User: The target is a SnoaL-like domain-containing protein from Actinomycetes.

Target sequence: MARLERVEAELALQRLAHNYCVAADGRDLPLWRSVWASEAVWETSADPDYIFTGIDAICVAVQRQWETFPVMQHGTVNQVLDIGSGSATGRCDVIIHVQLPDGGWITGGGTYEDRYERSDSGWRIGRRRVTAAFDLGPLSEVRP

Starting minibinder: GRFFFAAAIARRLFSHVREYLIEHGVDPDYVDRLIRAARAGDDEAYRELLRLYYEVIRRARRRRR

Co-folded model of the target and the binder:
């Protein structure tokens, strides 16, 4: 792969990670659809019940999140990519804030392990797997 | 299947909603039945739980004025 072509791919894949967050947080369904390959798999947990296959299922899933959380904010950092001739893999860490309807907040995070596909329309996520997911809570009392 | 976001966030959400509804006078047995069904993938139960949560919040806000 030529040097310029690799730099362009790295920038495009970074933008893709940004657009995932911007679309989810901004309730932008057209942008959300543009992030995913048509046969993409979104694994939000290792539990099969939390795996969404195909762009239509992925869009339904995010709309349920929009119905649940008045505010969401995702941030991704620490992206590391391995770029091939028409596919790529990558990982990044995510920090998530979601607001509940009563004004409370959940903060959490995890790691995205991704596969990407290139087509005539550009790079898209083919599989995003959430691993090491957690939420931050107050310290709890330890009782004997 | 289920449409819900990551299991960790879902667990925290249900725990919080349960506590809030019970504190505001909703029958604990009813809340627990709704949460159990929602966790098992019953979308109608999930939507009812959310509707109830919004309704209780709305009532609580009206009592302030």
């Amino acid at each position: 792969m030529a040097r310029l072509e690799r730099v362009e791919a790295e920038l495009a894949l970074q933008r893709l990670a940004h657009n995932y967050c911007v679309a989810a947080d901004g309730r932008d369904l057209p942008l959300w659809r543009s992030v995913w390959a048509s046969e993409a798999v979104w694994e939000t947990s290792a539990d099969p019940d939390y795996i969404f296959t195909g762009i239509d299922a992925i869009c339904v899933a995010v709309q349920r999140q929009w119905e649940t959380f008045p505010v969401m904010q995702h941030g991704t950092v620490n992206q590391v990519l391995d770029i091939g001739s028409g596919s790529a893999t990558g990982r990044c860490d995510v920090i998530i804030h979601v607001q509940l309807p009563d004004g409370g907040w959940i903060t959490g995070g995890g790691t995205y392990e991704d596969r990407y596909e290139r087509s005539d329309s550009g790079w898209r996520i083919g599989r995003r797997r959430v691993t090491a997911a957690f939420d931050l809570g107050p310290l709890s009392e330890v009782r004997p | 299947g289920r449409f819900f976001f990551a299991a960790a966030i879902a667990r925290r959400l249900f725990s919080h909603v349960r506590e809030y509804l019970i504190e505001h006078g909703v029958d604990p047995d009813y809340v627990d039945r709704l949460i159990r069904a929602a966790r098992a993938g019953d979308d109608e139960a999930y939507r009812e739980l959310l509707r109830l949560y919004y309704e209780v919040i709305r009532r609580a806000r009206r009592r302030r004025r």

Expert: All structures and binding outcomes here are computed predictions, not experimental measurements.

User: The first step changes binder arginine 12 to histidine and tyrosine 54 to isoleucine. Arg12 lies against target Ile106 and forms a salt bridge with target Asp135, while Tyr54 rests on target Pro101. What happens?

Expert: The pair is a predicted loss, and the binder can no longer be placed reliably. Histidine is shorter and mostly neutral, so it may give up the salt bridge, though either substitution could be responsible.

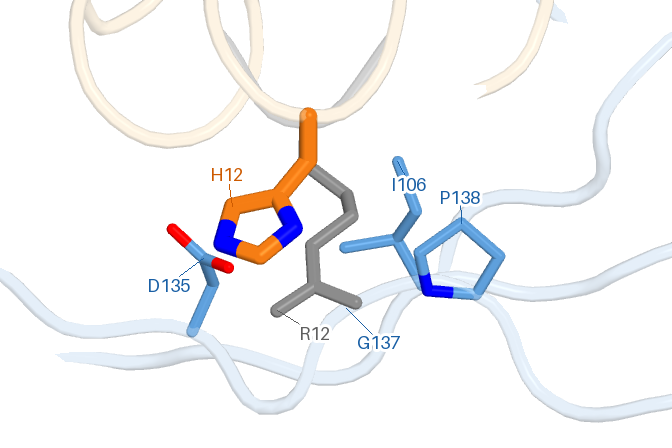
Arginine 12 to histidine, with the old side chain gray, the new one orange, and target residues, including Ile106 and Asp135, blue. Each close-up shows one of several predicted models, with close polar atoms joined by dashes; the discussion ignores those that don't recur across predictions.

User: What about arginine 2 to isoleucine with arginine 61 to isoleucine? Binder Arg2 pairs with target Asp49, and binder Arg61 grazes target Pro101.

Expert: The modelled interaction gets weaker. The new Ile2 only brushes target Arg64, and Ile61 finds no lasting partner. Losing the charge pair with Asp49 is a plausible cause.

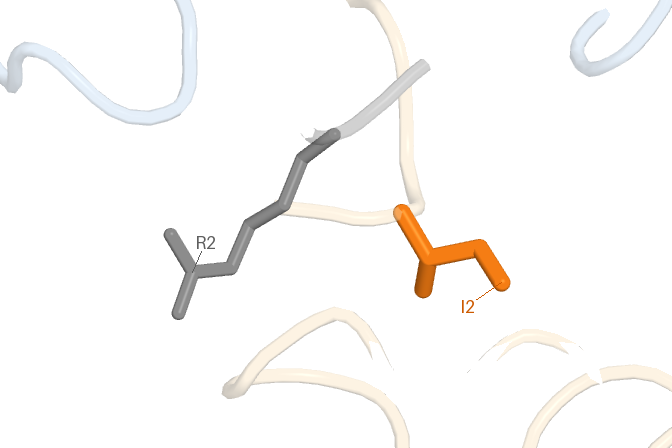
Arginine 2 to isoleucine, with the old binder overlaid on the new pose.

User: Next come tyrosine 53 to aspartate and tyrosine 54 to histidine. Both rings touch target Pro101, and Tyr53 hydrogen-bonds to target Asp102.

Expert: This is predicted to destabilize the complex greatly, leaving no dependable pose. Aspartate probably sacrifices ring packing while bringing a negative charge near Asp102, but its effect is not isolated.

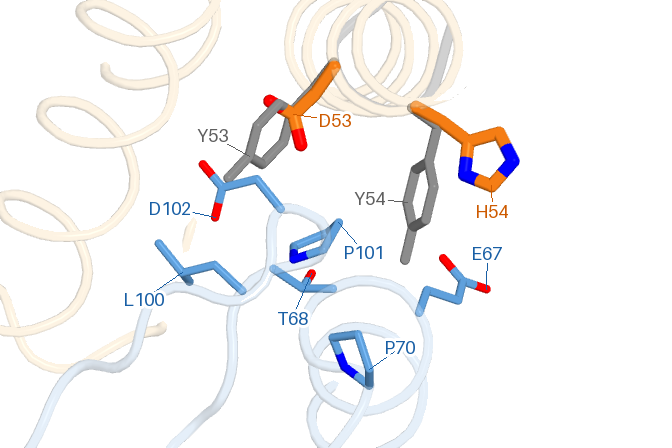
Tyrosine 53 to aspartate and tyrosine 54 to histidine, overlaid on the earlier pose near target Pro101 and Asp102.

User: How do alanine 8 to methionine and tyrosine 20 to methionine fare? Binder Ala8 sits against target Ala133 and Phe134, and binder Tyr20 against target Asp102.

Expert: They are predicted to be harmful. The binder's placement becomes uncertain, so it is only a guess that methionine crowds the space that alanine occupies.

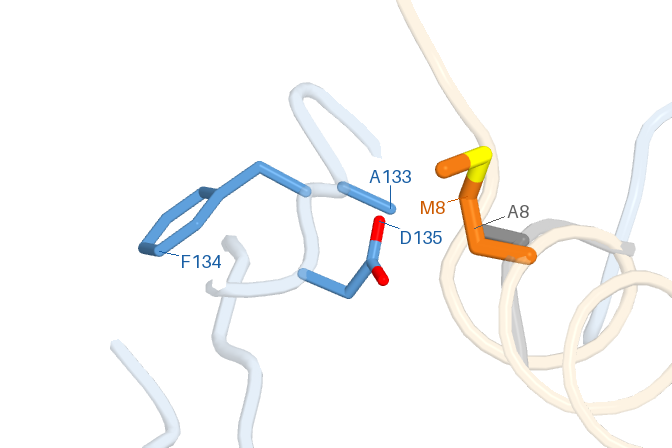
Alanine 8 to methionine, beside target Ala133, Phe134 and Asp135.

User: And phenylalanine 3 to arginine with alanine 8 to serine? Binder Phe3 skims target Phe52, and Ala8 still meets target Ala133 and Phe134.

Expert: The result is a predicted loss. Arg3 reaches target Asp49 and binder Leu13 picks up target Thr68, but Ser8 only brushes target Ala133, Phe134 and Asp135. Looser packing there may contribute.

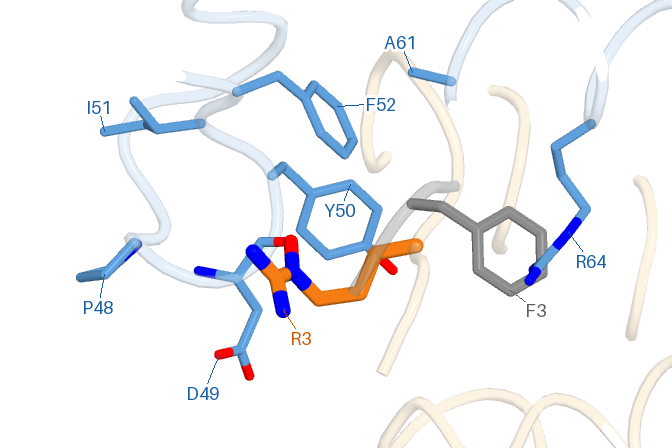
Phenylalanine 3 to arginine, near target Asp49, Tyr50 and Phe52.

User: This step combines arginine 12 to histidine with arginine 47 to lysine. Binder Arg12 pairs with target Asp135, while binder Arg47 pairs with target Glu67 but sits near the target's positive Arg64.

Expert: The modelled interaction gets much weaker, with no trustworthy pose. Both variants carrying His12 lose ground, which suggests that arginine matters there, although neither tests it alone.

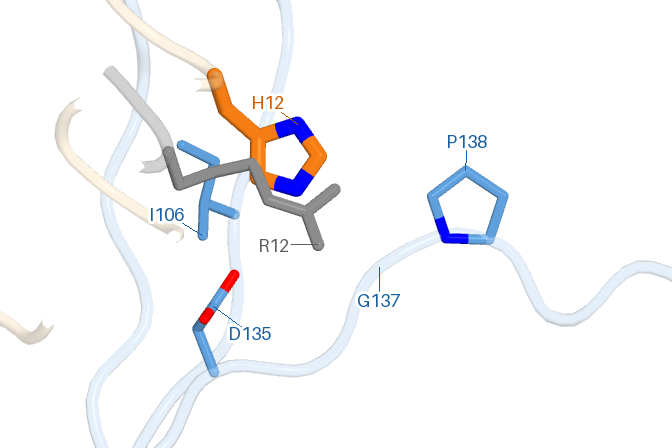
Arginine 12 to histidine, near target Ile106, Asp135 and Pro138.

User: What of phenylalanine 3 to glutamine, phenylalanine 5 to tyrosine and isoleucine 57 to leucine? On the target, the first grazes Phe52, the second touches Gln65, and the third meets Pro101 and Asp102.

Expert: Together they bring a large predicted loss. With the pose unresolved, the contacts cannot show whether added polarity near the binder's start or the altered shape at 57 is responsible.

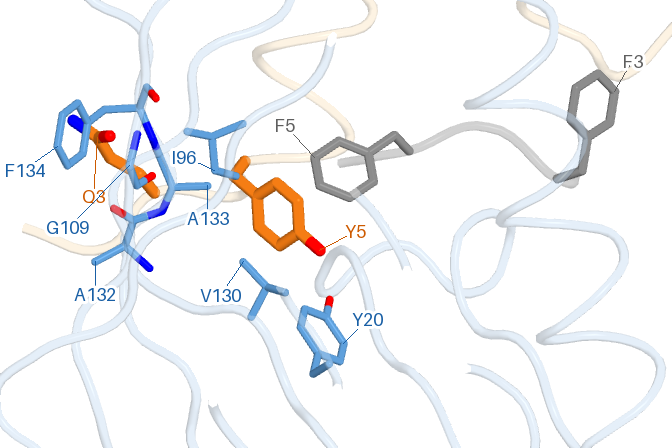
Phenylalanine 5 to tyrosine and phenylalanine 3 to glutamine, overlaid on the earlier pose, with target Ile96, Val130 and Phe134.

User: What does arginine 47 to aspartate do alone? That binder arginine is the one paired with target Glu67 and close to target Arg64.

Expert: It is predicted to stabilize the complex, making this the best design so far. Asp47 has no stable contact, so relief of repulsion from Arg64 is the likely reason. Binder Phe3, Ile9 and Leu13 gain packing against target Thr68, Phe69 and Ile106, respectively, although binder Asp43 and Tyr46 lose their polar contacts.

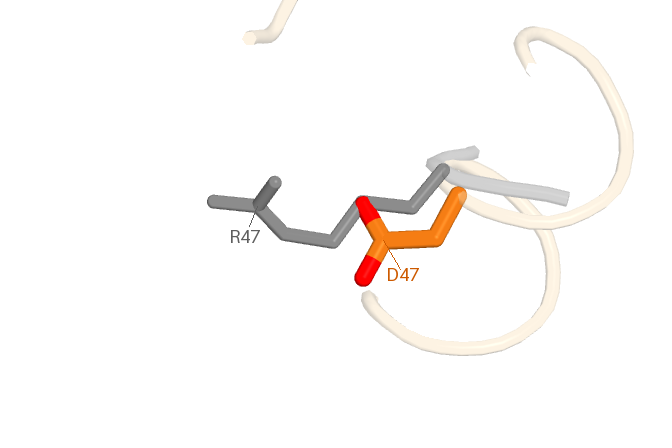
Arginine 47 to aspartate, with the old binder superimposed on the new pose.

User: With Asp47 kept, what about phenylalanine 3 to arginine and isoleucine 57 to valine? Binder Phe3 now rests on target Thr68, and Ile57 on target Pro101 and Asp102.

Expert: The combination is predicted to be very harmful. Arg3 hardly reaches target Asp49 and Phe52. Val57 keeps both partners, but binder Tyr53 loses a hydrogen bond to the Asp102 backbone, so the smaller valine may support this patch less well.

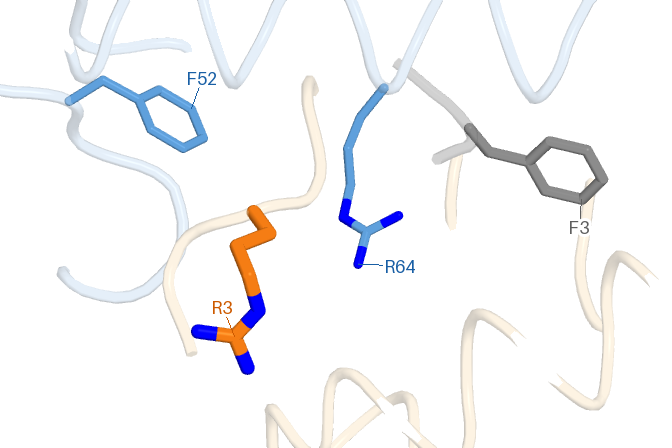
Phenylalanine 3 to arginine near target Phe52 and Arg64, with the old binder overlaid on the new pose.

User: And phenylalanine 3 to arginine by itself, replacing the ring against target Thr68?

Expert: It is predicted to be harmless but brings no clear gain, so Phe3 stays. Arg3 lies against target Asp49 and Tyr50, while binder Phe4 takes over Thr68, perhaps compensating. This implicates Val57 in the previous loss, at least alongside Arg3.

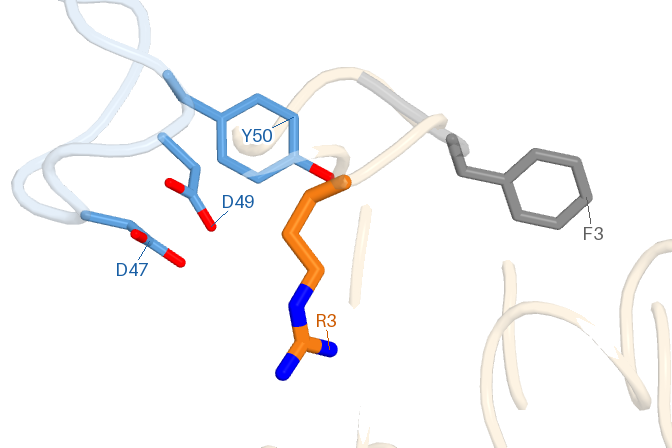
Phenylalanine 3 to arginine near target Asp47, Asp49 and Tyr50, with the old binder overlaid on the new pose.

User: Next are alanine 6 to serine and tyrosine 46 to isoleucine. Binder Ala6 lightly touches target Thr44 and Gln65, and binder Tyr46 now has no regular partner.

Expert: The modelled interaction gets stronger, and both are carried forward. Ser6 only grazes Thr44 and Ile46 makes no lasting contact, so their own contacts do not explain it. Elsewhere, binder Ala8 gains a backbone hydrogen bond with target Gly109, while binder Arg12 loses its salt bridge.

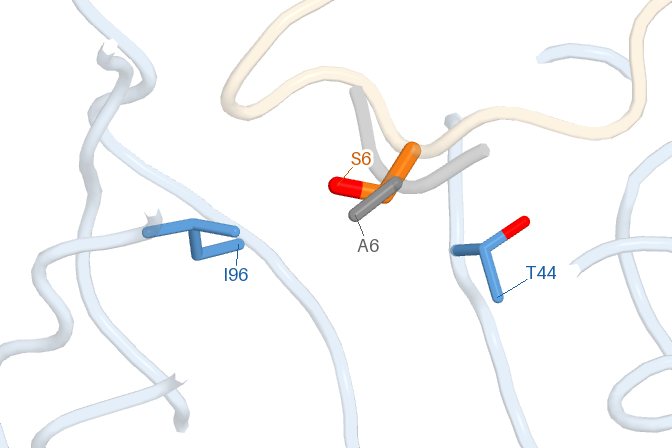
Alanine 6 to serine, beside target Thr44 and Ile96.

User: What follows from alanine 8 to serine, leucine 13 to phenylalanine and tyrosine 20 to phenylalanine? On the target, the alanine bonds to Gly109, the leucine touches Leu100 and Ile106, and the tyrosine meets Asp102.

Expert: They give a predicted gain, and all three join the best design so far. The pose shifts: Ser8 hydrogen-bonds to the side chain and backbone of target Asp135, Phe13 sits against target Phe69 and Leu100, and Phe20 stays on Asp102. Binder Arg2 gains a backbone hydrogen bond with target Asp49, while bonds to target Thr44 disappear. Ser8 also appears in an earlier loss, so its value may depend on the pose.

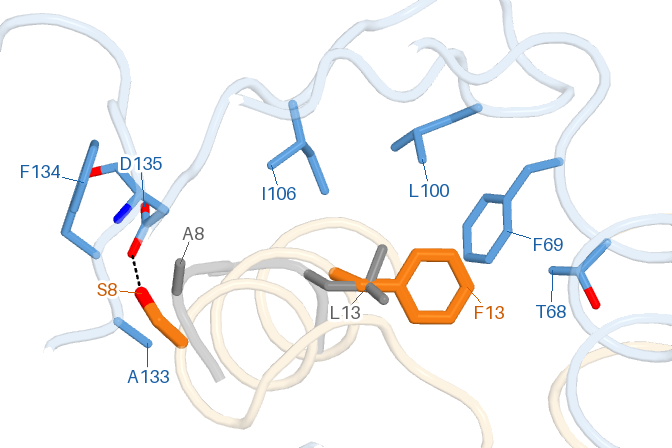
Alanine 8 to serine and leucine 13 to phenylalanine near target Phe69, Leu100 and Asp135, with the old binder overlaid on the new pose.

User: How about phenylalanine 13 to tyrosine, histidine 16 to aspartate and tyrosine 54 to serine? Phe13 touches target Phe69 and Leu100, His16 hydrogen-bonds to target Asp102, and Tyr54 bonds to the backbone of target Glu67 and Thr68.

Expert: The predicted loss is large, and no reliable pose emerges. An aspartate at 16 could repel Asp102, though the other substitutions may also contribute.

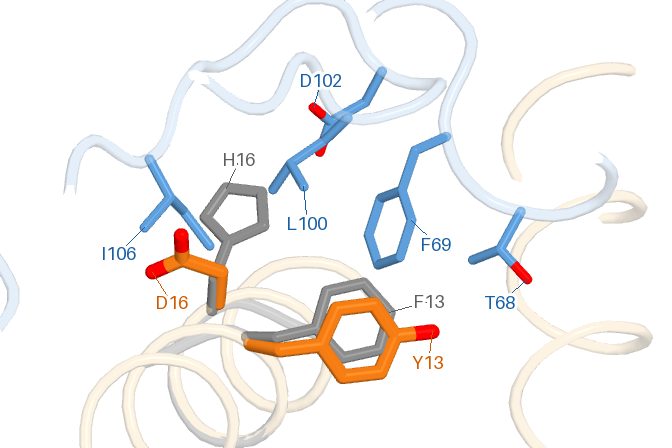
Phenylalanine 13 to tyrosine and histidine 16 to aspartate, overlaid on the earlier pose near target Phe69, Leu100 and Asp102.

User: Then come alanine 7 to serine and tyrosine 53 to arginine. Binder Ala7 skims target Thr44, Ser45 and Tyr50, while Tyr53 lies on target Pro101 and bonds to target Asp102.

Expert: These are predicted to destabilize the complex severely, leaving its arrangement uncertain. Both charged replacements for Tyr53 accompany large losses, hinting that its ring and hydroxyl matter, though neither comes alone.

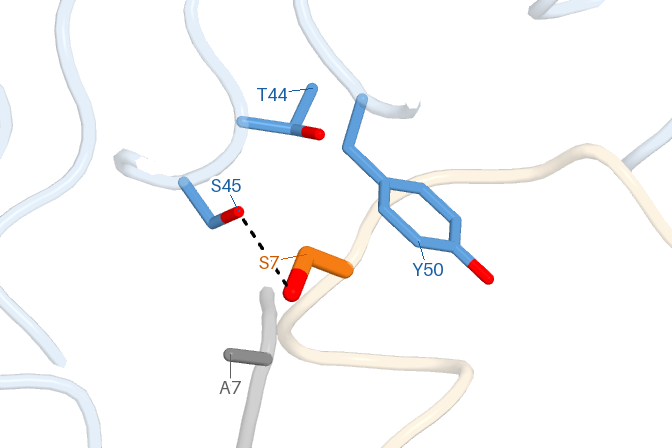
Alanine 7 to serine, beside target Thr44, Ser45 and Tyr50.

User: What about phenylalanine 13 to tyrosine, glycine 41 to glutamine and leucine 50 to glutamate? The phenylalanine meets target Phe69 and Leu100, the glycine brushes target Asp49, and the leucine grazes target Arg64 and Thr68.

Expert: The modelled interaction gets weaker. Tyr13 trades Phe69 for Thr68, Gln41 makes only glancing contact, and Glu50 has no steady partner. Binder Arg2 also loses its hold on Asp49. The added hydroxyl at 13 may suit that nonpolar patch poorly.

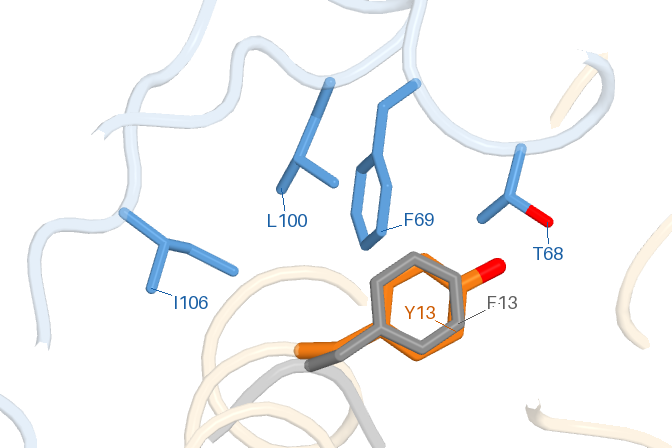
Phenylalanine 13 to tyrosine, among target Thr68, Phe69, Leu100 and Ile106.

User: And alanine 7 to lysine with tyrosine 54 to lysine? Ala7 still skims target Thr44, Ser45 and Tyr50, and Tyr54 touches target Pro101 and the backbone of target Glu67 and Thr68.

Expert: The pair is predicted to be helpful and is kept. Lys7 forms a salt bridge with target Asp47 and lies along Tyr50, while Lys54 retains only the Glu67 backbone bond. The new charge pair is a plausible source of the gain, but it is not isolated.

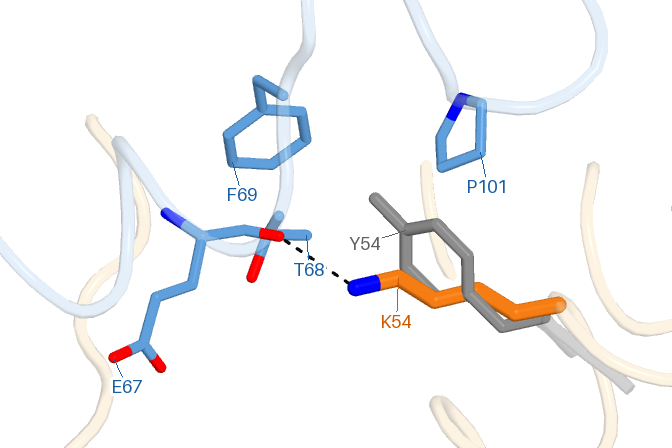
Tyrosine 54 to lysine, near target Glu67, Thr68 and Pro101.

User: What does serine 6 to valine do? Binder Ser6 lightly touches target Thr44, Tyr50, Val130 and Ala133.

Expert: It causes a large predicted loss. Val6 presses against Val130, but binder Arg2 moves to target Ile51 and Phe52, giving up its salt bridge and backbone bond with target Asp49. The branched side chain probably rearranges the binder's loop.

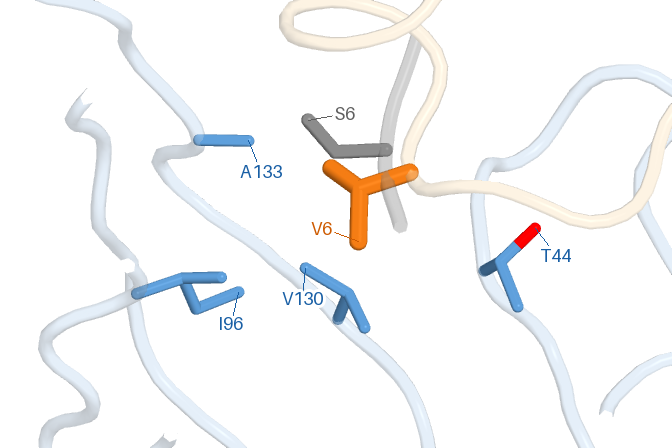
Serine 6 to valine, among target Thr44, Ile96, Val130 and Ala133.

User: Which design is best overall?

Expert: It is the one that adds Lys7 and Lys54 to Ser6, Ser8, Phe13, Phe20, Ile46 and Asp47. It shows a large predicted gain over the start, with a confidently modelled interface.

Final sequence: GRFFFSKSIARRFFSHVREFLIEHGVDPDYVDRLIRAARAGDDEAIDELLRLYKEVIRRARRRRR

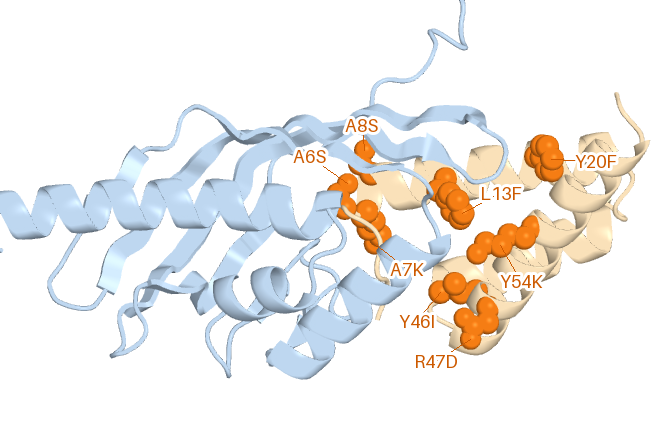
The whole final complex, with the target pale blue, the binder pale orange, and side chains that differ from the start as orange spheres.

User: What does this target want from a binder?

Expert: The predictions favor a nonpolar center, with binder Phe5 against target Phe69, Met72, Ile96 and Val98, Ile9 on target Ile106, and Phe13 on target Phe69 and Leu100. Position 3 can tolerate arginine. Around that center, they favor positive side chains at binder positions 2, 7 and 12, facing target Asp49, Asp47 and Asp135, and small ones at 6 and 8. At target Pro101 and Asp102, they favor hydrogen bonding from binder His16 and Tyr53, an aromatic ring at 20 and isoleucine at 57.

They disfavor valine at binder position 6 and arginine at 47, near target Arg64. Less certainly, because the evidence comes from combined substitutions, they also disfavor histidine at 12, tyrosine at 13, aspartate at 16, a charge at 53 and valine at 57.